# Flavodoxin/nitric oxide synthase from Thermaceae: design review of a 65-residue minibinder

Target, Flavodoxin/nitric oxide synthase (possibly one domain of it): MTDKPILIAYATRTGTTREIAEALGAGMARRRAQVEVKRMEDVDDLGRYVAAILGSAVREEMWLPEAIEFVRRHQEELRKIPVFYYVVSMTLANDTPQRAQEVLGYLRPVRALVEPVDIGLFAGALDKGKLSPVIRLMLTKKGFPEGDWRDWDAVRAWGERVWQLLRQEEMSGF

Starting binder: MRADLRGLSPLERAYVIFRELLFEKARRNGVSDEDAERLYEEIIRVRLLYGFSFDMLREIFVDPQ

Here is the predicted structure of the unmutated complex.
């Protein structure tokens, strides 16, 4: 039994990605795992962790630049542990196979640095107070009402999958 | 080509194409260029904050219902 915690680290602009990290962390804690949930900028020593779950929002059809830079900077250390990625994008509010493939493609730069064990793809949320009435109406007419499109059952299911994959790594690894 | 896309990155091309399509729709609907510009700026802000792709923005803001 290792005393090393699981790291869940995120990069976010609106807080949606943080809230998913917190839900994943709560799920791990319910399974009695040691877990630390941090902003990527607050992570200083990856040697203390047994695994890493790294999540980012999207900008310009990629992970946030700071998230990509985090992986680049730490890639040697990250290659020594199981790594999982998740991505949060309103592109998935219209959840079709085409949109899922599009969002999966947003991970190409970070996957070129460190290939993950598994990937979670999640929709985000819109802050109603930051949108004009015209934008809100146009989104609503196209099936994107204001609010939260996050599928919390999907987040929990992915957390369970990550946990099961980590247990498989523990049994096969040193 | 209707717009000069030579020398532009794929991302730069997507911005030019989206703007052109939005302004064409705005003009067909009697919207001034000034109002179309304000709408465009707000749409791009939404893209940058929430991670909408240009394909999705076109579907929402340009394509017919």
């Amino acid at each position: 039994m290792t005393d090393k915690p699981i790291l869940i680290a995120y990069a976010t602009r609106t807080g949606t990605t943080r809230e998913i990290a917190e839900a994943l962390g709560a799920g791990m804690a319910r399974r009695r795992a040691q877990v630390e949930v941090k902003r990527m900028e607050d992570v200083d020593d990856l040697g203390r962790y047994v695994a890493a779950i790294l999540g980012s929002a999207v900008r310009e059809e990629m992970w946030l630049p700071e998230a990509i830079e985090f992986v680049r900077r730490h890639q040697e250390e990250l290659r020594k542990i199981p790594v999982f990625y998740y991505v949060v994008s309103m592109t998935l509010a219209n959840d079709t196979p085409q949109r899922a493939q599009e969002v999966l493609g947003y991970l190409r730069p970070v996957r070129a640095l460190v290939e993950p064990v598994d990937i979670g793809l999640f929709a985000g949320a819109l802050d109603k107070g930051k949108l004009s009435p015209v934008i809100r109406l146009m989104l609503t007419k196209k099936g994107f009402p204001e609010g939260d499109w996050r599928d919390w059952d999907a987040v929990r299911a992915w957390g369970e999958r990550v946990w099961q994959l980590l247990r498989q790594e523990e049994m096969s690894g040193f | 080509m209707r717009a000069d896309l030579r020398g532009l990155s794929p991302l730069e091309r997507a911005y030019v194409i989206f703007r052109e399509l939005l302004f064409e729709k705005a003009r067909r609907n009697g919207v001034s260029d000034e109002d179309a510009e304000r709408l465009y700026e707000e749409i791009i802000r939404v893209r940058l904050l929430y991670g909408f792709s240009f394909d999705m923005l076109r579907e929402i803001f340009v394509d017919p219902q």

Every structure below, and every verdict on whether a substitution strengthened, weakened or preserved binding, came from computation and not from a laboratory measurement.

## Round 1: R47T + Y50W

Together, these two substitutions in the binder's helix 2 were expected to hurt, so the starting sequence remained the working design. Arg47 had formed salt bridges with the target's Glu60 and Glu61. Tyr50 had lain against target residues Thr14, Met90, Ala125 and Leu126, while its side chain hydrogen-bonded to the backbone of Asp127. The model could not place either replacement reliably. Tryptophan is aromatic but larger than tyrosine and lacks its hydroxyl, which may be why it suited the site less well, though the pair does not separate the two effects.

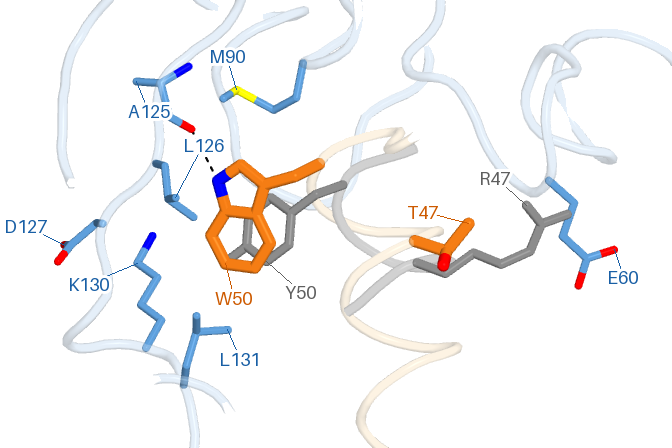
Close-up of Y50W and R47T, with old side chains in gray, new ones in orange and target residues, including Glu60, Met90, Leu126 and Asp127, in blue. In every panel, a dashed line is a polar contact in that particular model; the text counts only contacts that most of the models share.

## Round 2: D4R + R47K

This pair was expected to make no real difference, and the working design stayed as it was. Residue 4, in the loop at the start of the binder, had no lasting contact with the target as either aspartate or arginine. In helix 2, Lys47 kept a salt bridge with the target's Glu61 but lost the one with Glu60. Lysine preserves arginine's positive charge, which probably explains why so little changed.

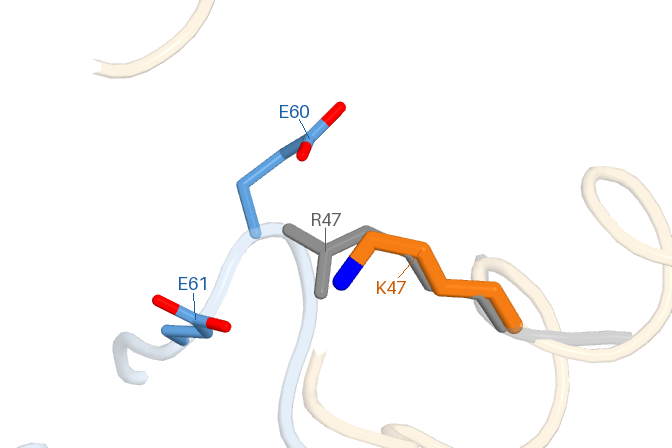
Close-up of R47K beside the target's Glu60 and Glu61.

## Round 3: F54N + Q65T

No meaningful change in binding was predicted here either, and the substitutions were not carried forward. Residue 54, at the start of helix 3, hydrogen-bonded to the target's Glu61 through its own backbone, and did so with either side chain. Thr65, near the end of the chain, kept Gln65's light contact with target residues Lys141 and Lys142. Elsewhere, the binder's Arg47 lost its salt bridge with Glu60, and the backbone of Gly51 lost hydrogen bonds to Ser89 and Thr91. The contacts do not explain why those losses carried no visible cost.

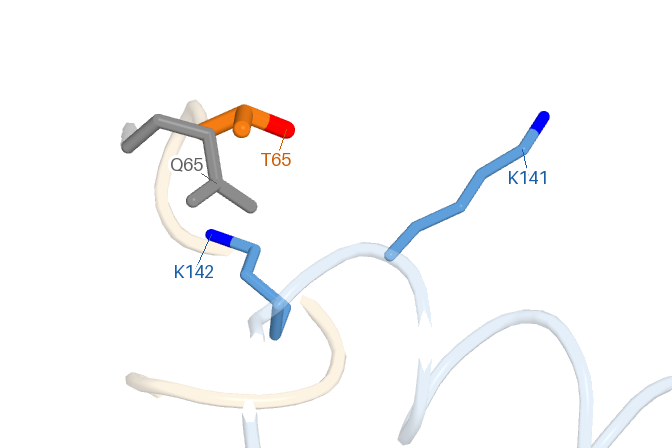
Close-up of Q65T near the target's Lys141 and Lys142.

## Round 4: Y50R + D55P

A large loss was predicted for this combination, and the working design was kept. Tyr50 held the same contacts as before: Thr14, Met90, Ala125 and Leu126 on the target, plus the hydrogen bond to Asp127's backbone. Asp55, in helix 3, sat near the target's Glu102, an unfavorable pairing of like charges. Neither Arg50 nor Pro55 settled into a dependable position. Arginine brings a charge and no aromatic ring to a largely nonpolar patch, a likely part of the problem, but the share due to proline is unknown.

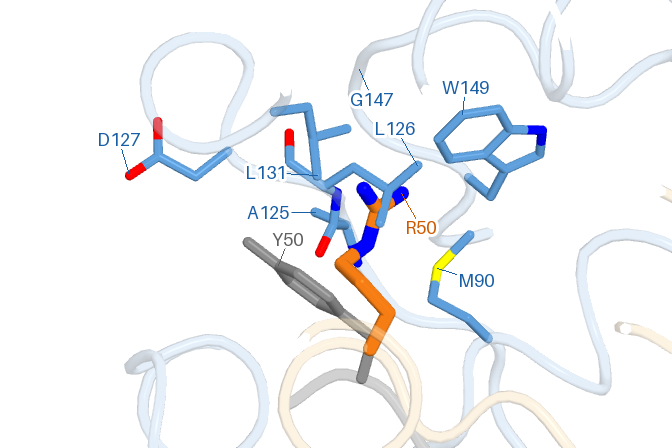
Close-up of Y50R, laid onto the earlier design's pose, with the target's Met90, Leu126 and Asp127 among the residues drawn.

## Round 5: L39V + Y50D + I60E

These three substitutions were expected to hurt badly, and none was kept. Leu39, in helix 2, had made only slight contact with the target's Val134 and Ile135. Tyr50 filled the site already described, and Ile60, in helix 3, rested against Leu139, Lys142 and Phe144. All three new side chains were modelled without a trustworthy placement. Two of them put a negative charge where the binder had offered a largely nonpolar surface, a plausible reason for the loss, although the round cannot divide the blame.

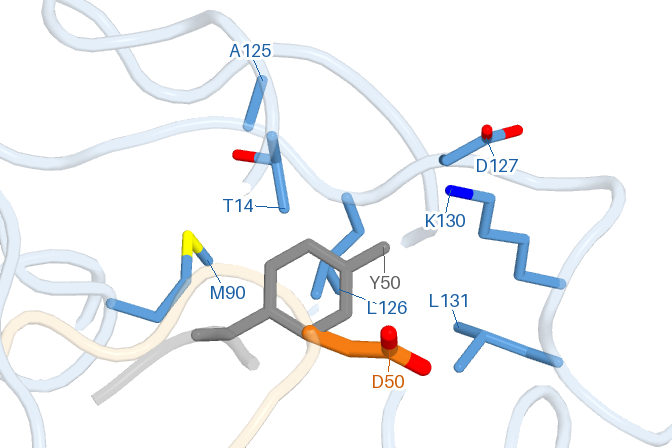
Close-up of Y50D, laid onto the earlier design's pose, near the target's Met90, Leu126 and Asp127.

## Round 6: L48N + F54V

This pair was expected to help, by a plain margin, and both substitutions entered the working design. In helix 2, Leu48 had touched the target's Arg59 and Glu60; Asn48 kept only the contact with Arg59. Val54 preserved the backbone hydrogen bond to Glu61. The binder's Tyr15 lost its contacts with Glu60, and Glu42 lost a hydrogen bond to Ser132's backbone, while Leu11 reached Glu61 and Tyr50 reached Leu131. A polar asparagine may sit more comfortably than leucine beside charged residues, but the effect of F54V was not isolated.

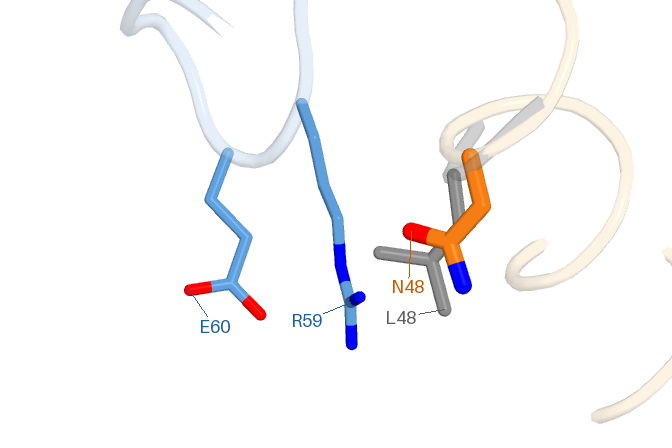
Close-up of L48N beside the target's Arg59 and Glu60.

## Round 7: E42M + F52A + I60L

The prediction was a large loss, so the working design did not change. Glu42, in helix 2, had hydrogen-bonded to the target's Ser132 and lain against Ile135. Phe52, in the loop before helix 3, covered Met90, Leu126 and Leu139, and Ile60 met Leu139, Lys142 and Phe144. None of the replacements could be positioned with confidence. Alanine is far smaller than phenylalanine and would leave much of that nonpolar surface uncovered, which may have contributed, but three simultaneous changes leave the cause open.

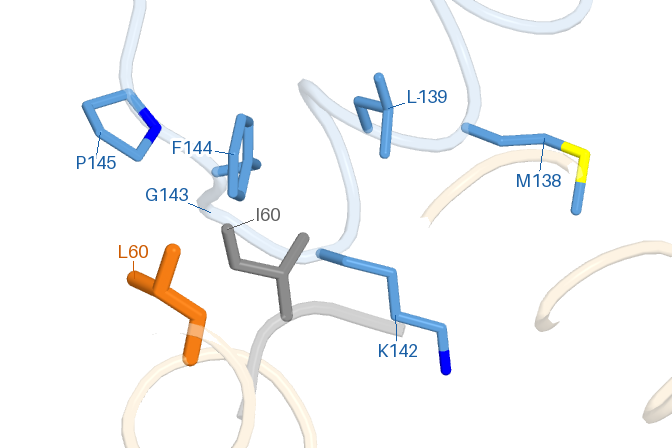
Close-up of I60L, with the target's Leu139, Lys142 and Phe144 among the residues drawn.

## Round 8: L11V + F52D

Binding was expected to suffer severely from this pair, and the working design stood. Leu11, in helix 1, had rested against the target's Glu60 and Glu61, while Phe52 again covered Met90, Leu126 and Leu139. Neither Val11 nor Asp52 had a reliable modelled position. A small, charged aspartate is poorly matched to three nonpolar target side chains, so it is a reasonable suspect, though L11V was not tested apart from it.

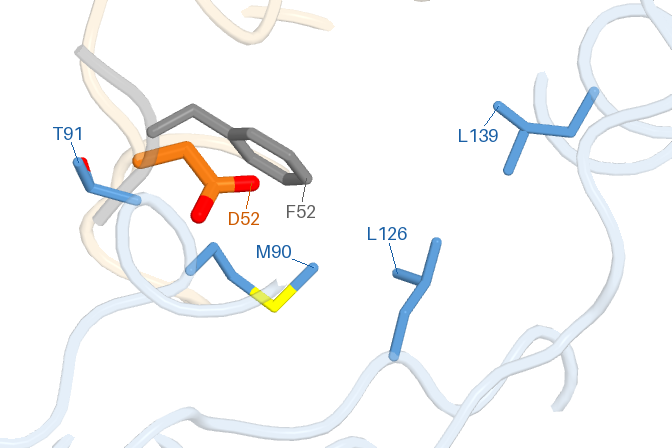
Close-up of F52D near the target's Met90, Leu126 and Leu139.

## Round 9: R45G + L49Y + P64T

This trio was expected to hurt a great deal and was left out. In helix 2, Arg45's side chain had hydrogen-bonded to the backbone of the target's Lys130; glycine ended that contact. Tyr49 kept Leu49's contact with Thr14 and added one with Lys130. Thr64, in the closing loop, touched Lys142 as lightly as Pro64 had. The larger tyrosine may have been hard to accommodate, but the contacts alone do not account for so large a drop.

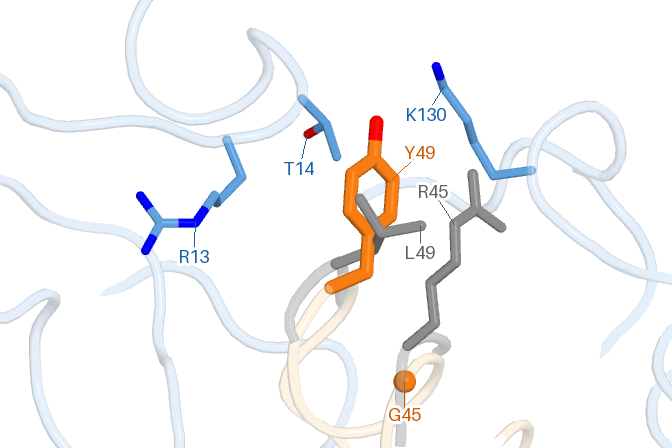
Close-up of L49Y and R45G near the target's Arg13, Thr14 and Lys130.

## Round 10: M56A + F61L

Both substitutions fell in helix 3, and together they were expected to hurt strongly; the working design was retained. Met56 had pressed against the target's Thr91 and Phe144, and Phe61 against Ile135, Met138 and Leu139. The model gave no dependable position for either new residue. Both replacements are smaller than the originals, so lost nonpolar contact is a likely reason, without showing which position mattered more.

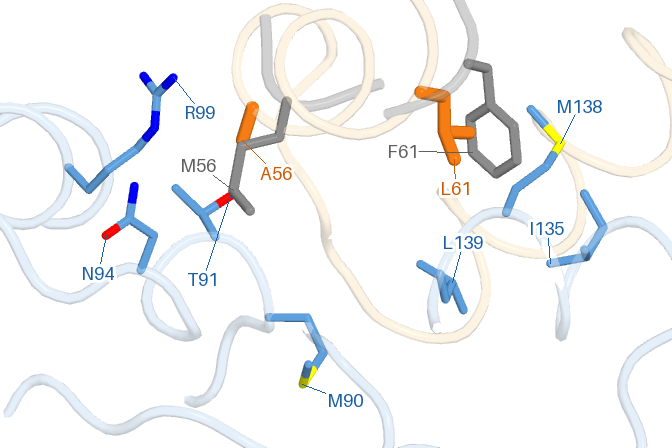
Close-up of M56A and F61L, with the target's Thr91, Ile135, Met138 and Leu139 among the residues drawn.

## Round 11: F23H + Q65N

Predicted binding was essentially unchanged, and neither substitution was adopted. Residue 23, in helix 1, made no lasting contact with the target as phenylalanine or histidine. Asn65 kept the faint contact that Gln65 had made with Lys142. With so little of the interface involved, a neutral result is unsurprising.

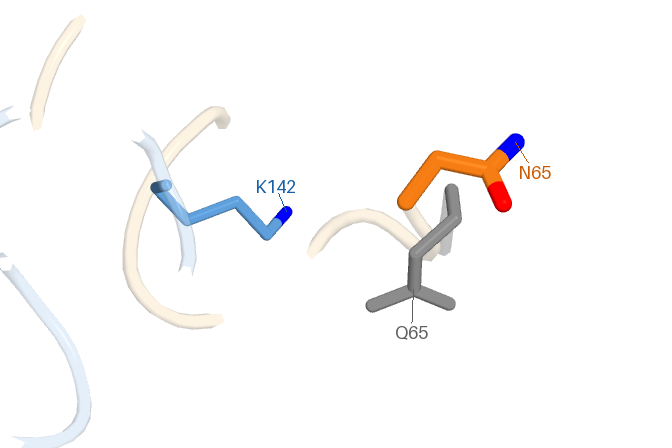
Close-up of Q65N near the target's Lys142.

## Round 12: S53N + F61H

This combination was expected to do serious harm, so the working design went forward unaltered. Ser53, in the loop before helix 3, touched Glu61, hydrogen-bonded through its backbone to Thr91, and also hydrogen-bonded to Glu102. Phe61 held its nonpolar contacts with the target's Ile135, Met138 and Leu139. Both new side chains lacked a reliable placement. Histidine is more polar than phenylalanine and may suit that patch less well, but the larger residue at position 53 could also have contributed.

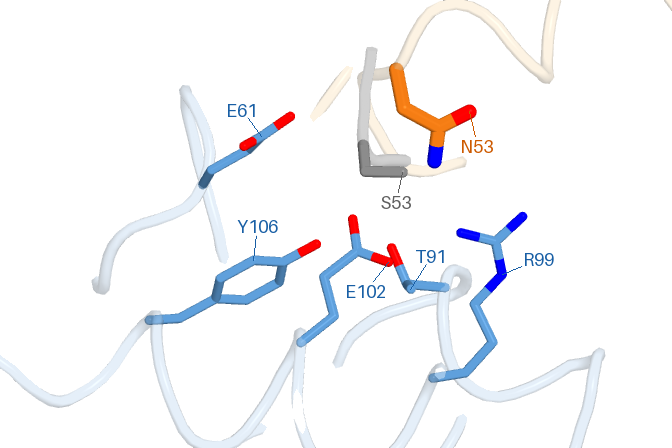
Close-up of S53N, laid onto the earlier design's pose, near the target's Glu61, Thr91 and Glu102.

## Round 13: N48L + L49E

These neighboring helix 2 substitutions were expected to hurt, and the working design kept Asn48 and Leu49. Leu48 touched both Arg59 and Glu60 on the target, and Glu49 retained the contact with Thr14. The binder's Tyr15 and Glu42 even regained hydrogen bonds, to Glu60 and to Ser132's backbone, while Arg45 lost its bond to Lys130's backbone and Tyr50 lost Leu131. Returning a nonpolar leucine to charged surroundings may have been unfavorable, but the mixed contacts do not settle the matter.

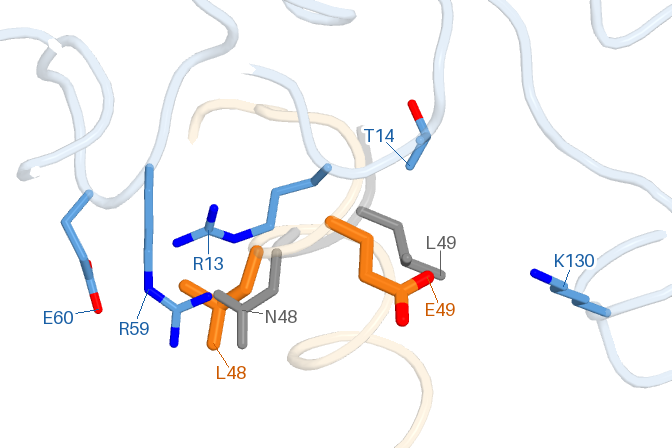
Close-up of N48L and L49E, with the target's Thr14, Arg59 and Glu60 among the residues drawn.

## Round 14: R2N + A3V + Q65N

No appreciable effect was predicted, and the working design was unchanged. Residues 2 and 3, in the opening loop, had no lasting target contact before or after. Asn65 lightly touched Lys141 as well as Lys142. Leu11 lost contact with Glu60, and Arg45 lost its hydrogen bond to Lys130's backbone, yet neither loss showed in the outcome. The substituted positions lay at or beyond the margin of the interface, which probably explains the tolerance.

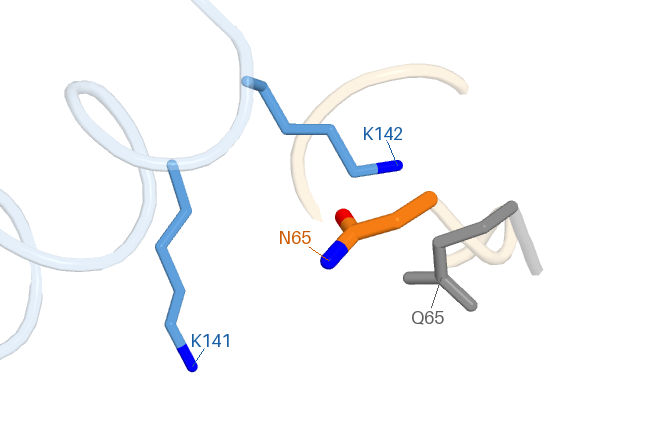
Close-up of Q65N near the target's Lys141 and Lys142.

## Round 15: Y15K + I43V + R47G

This trio was expected to help greatly, and all three substitutions joined the working design. In helix 1, Tyr15 had no lasting contact, whereas Lys15 formed a salt bridge with the target's Glu60. In helix 2, Val43 kept Ile43's slight contact with Ile135. Arg47 had paired with Glu60 but also sat near the like-charged Arg59; Gly47 touched nothing. Asn48 gained hydrogen bonds to Glu60 and its backbone, and Val46 reached Leu131. Serving Glu60 from position 15, without a positive charge beside Arg59, may be the better arrangement, though no single substitution can claim the gain.

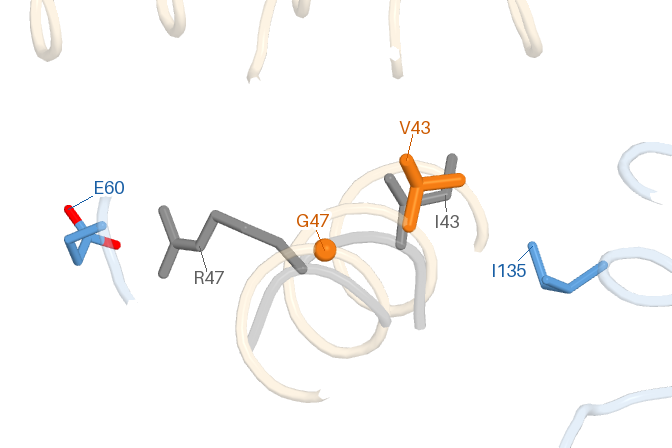
Close-up of R47G and I43V near the target's Glu60 and Ile135.

## Round 16: E42F + F61M

A severe loss was predicted, and the working design kept its glutamate and phenylalanine. Glu42 had been in contact with the target's Ile135, and Phe61 with Ile135, Met138 and Leu139. Neither replacement took up a position the model could support. Methionine is nonpolar but not aromatic, so the loss of the ring may matter at position 61; the pairing with E42F leaves that unproven.

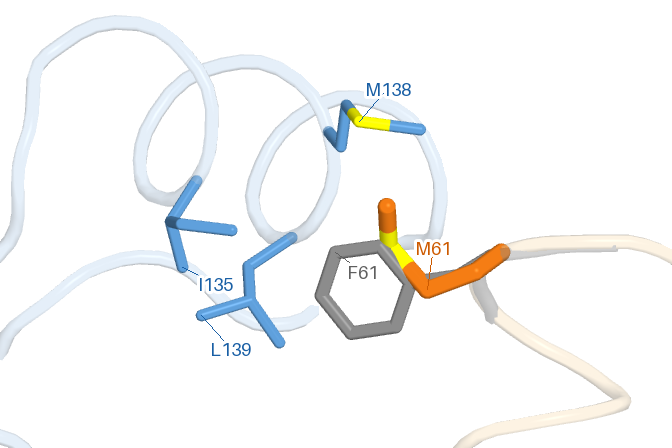
Close-up of F61M, laid onto the earlier design's pose, near the target's Ile135, Met138 and Leu139.

## Round 17: L11I + S53R + Q65M

This set was expected to hurt badly, and nothing was carried forward. Ile11 kept Leu11's contacts with Glu60 and Glu61, and Met65 kept Gln65's contact with Lys142. Arg53 gained salt bridges with the target's Glu61 and Glu102, but also came close to the like-charged Arg99. Elsewhere, Gly51 lost a backbone hydrogen bond with Met90, and Phe52 lost Leu139. Arginine's bulk and its charge near Arg99 may have outweighed the new salt bridges.

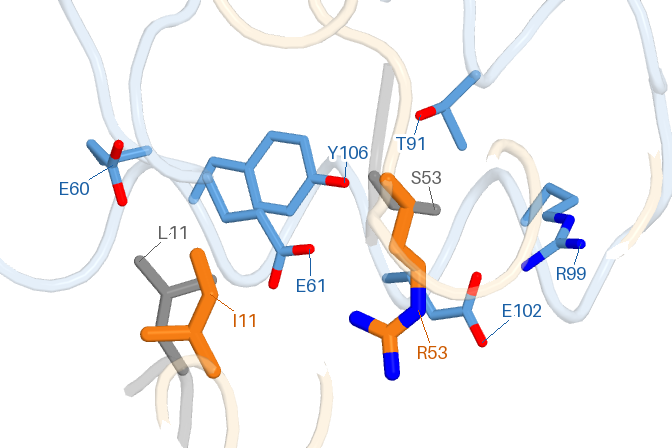
Close-up of S53R and L11I, with the target's Glu60, Glu61, Arg99 and Glu102 among the residues drawn.

## Round 18: A14S + N48L + D63L

Here too the expected effect was strongly harmful, and the working design stood. Residue 14, in helix 1, made no lasting contact in either form, and Leu63 preserved the backbone hydrogen bond to the target's Lys142. Leu48 still touched Arg59 and Glu60 but lost both hydrogen bonds involving Glu60. Tyr50 also lost Thr14, and Gly51 lost its backbone hydrogen bond with Met90. Leucine cannot replace asparagine's polar side-chain interactions, a likely contributor, although the other two substitutions cannot be excluded.

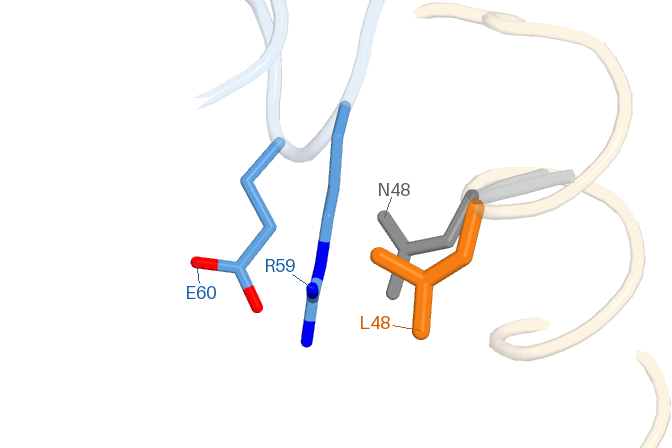
Close-up of N48L beside the target's Arg59 and Glu60.

## The resulting design

The best design was the one formed in Round 15, carrying Y15K, I43V, R47G, L48N and F54V. Its predicted binding was far better than that of the starting sequence.

Final binder: MRADLRGLSPLERAKVIFRELLFEKARRNGVSDEDAERLYEEVIRVGNLYGFSVDMLREIFVDPQ

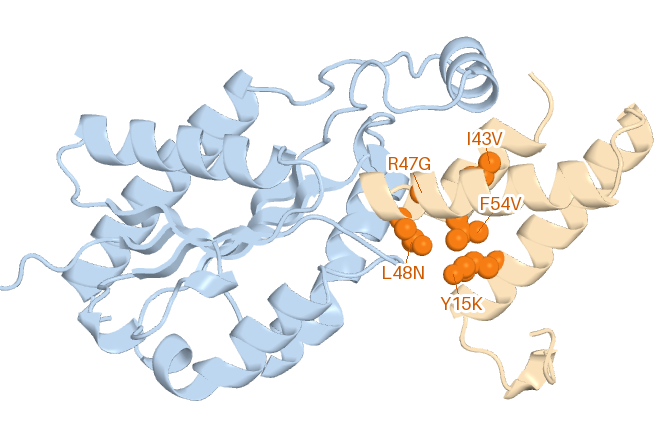
The whole final complex, with the target in pale blue, the binder in pale orange and the side chains that differ from the start shown as orange spheres.

## What this target wants from a binder

The predictions favor keeping tyrosine at binder position 50, against the target's Thr14, Met90, Ala125 and Leu126 and within hydrogen-bonding reach of Asp127. Tryptophan, arginine and aspartate all appeared in losing combinations.

They also favor a nonpolar surface built from Phe52, Met56, Ile60 and Phe61. It meets target residues that include Met90, Leu126, Ile135, Met138, Leu139 and Phe144. Shrinking these side chains or adding charge is best avoided, and even leucine or methionine at position 61 came with large predicted losses. Every one of those tests involved other substitutions, so the importance of each position remains uncertain.

Around the target's Arg59, Glu60 and Glu61, polarity and charge placement seem to matter. Asparagine is favored over leucine at position 48, and Lys15 pairs well with Glu60. Arg47 appears dispensable once Lys15 is present, but that gain came from a combination.

Ser53 is best left small, since asparagine and arginine both accompanied large losses. Leu11, Glu42 and Leu49 are also safer unchanged, with the same caution about shared rounds. Contacts made through the binder's backbone, as at position 54, leave more freedom in the side chain. Positions 2, 3, 4 and 23 tolerated the changes tried, as did position 65 with threonine or asparagine, so they offer room for other needs but little prospect of stronger predicted binding.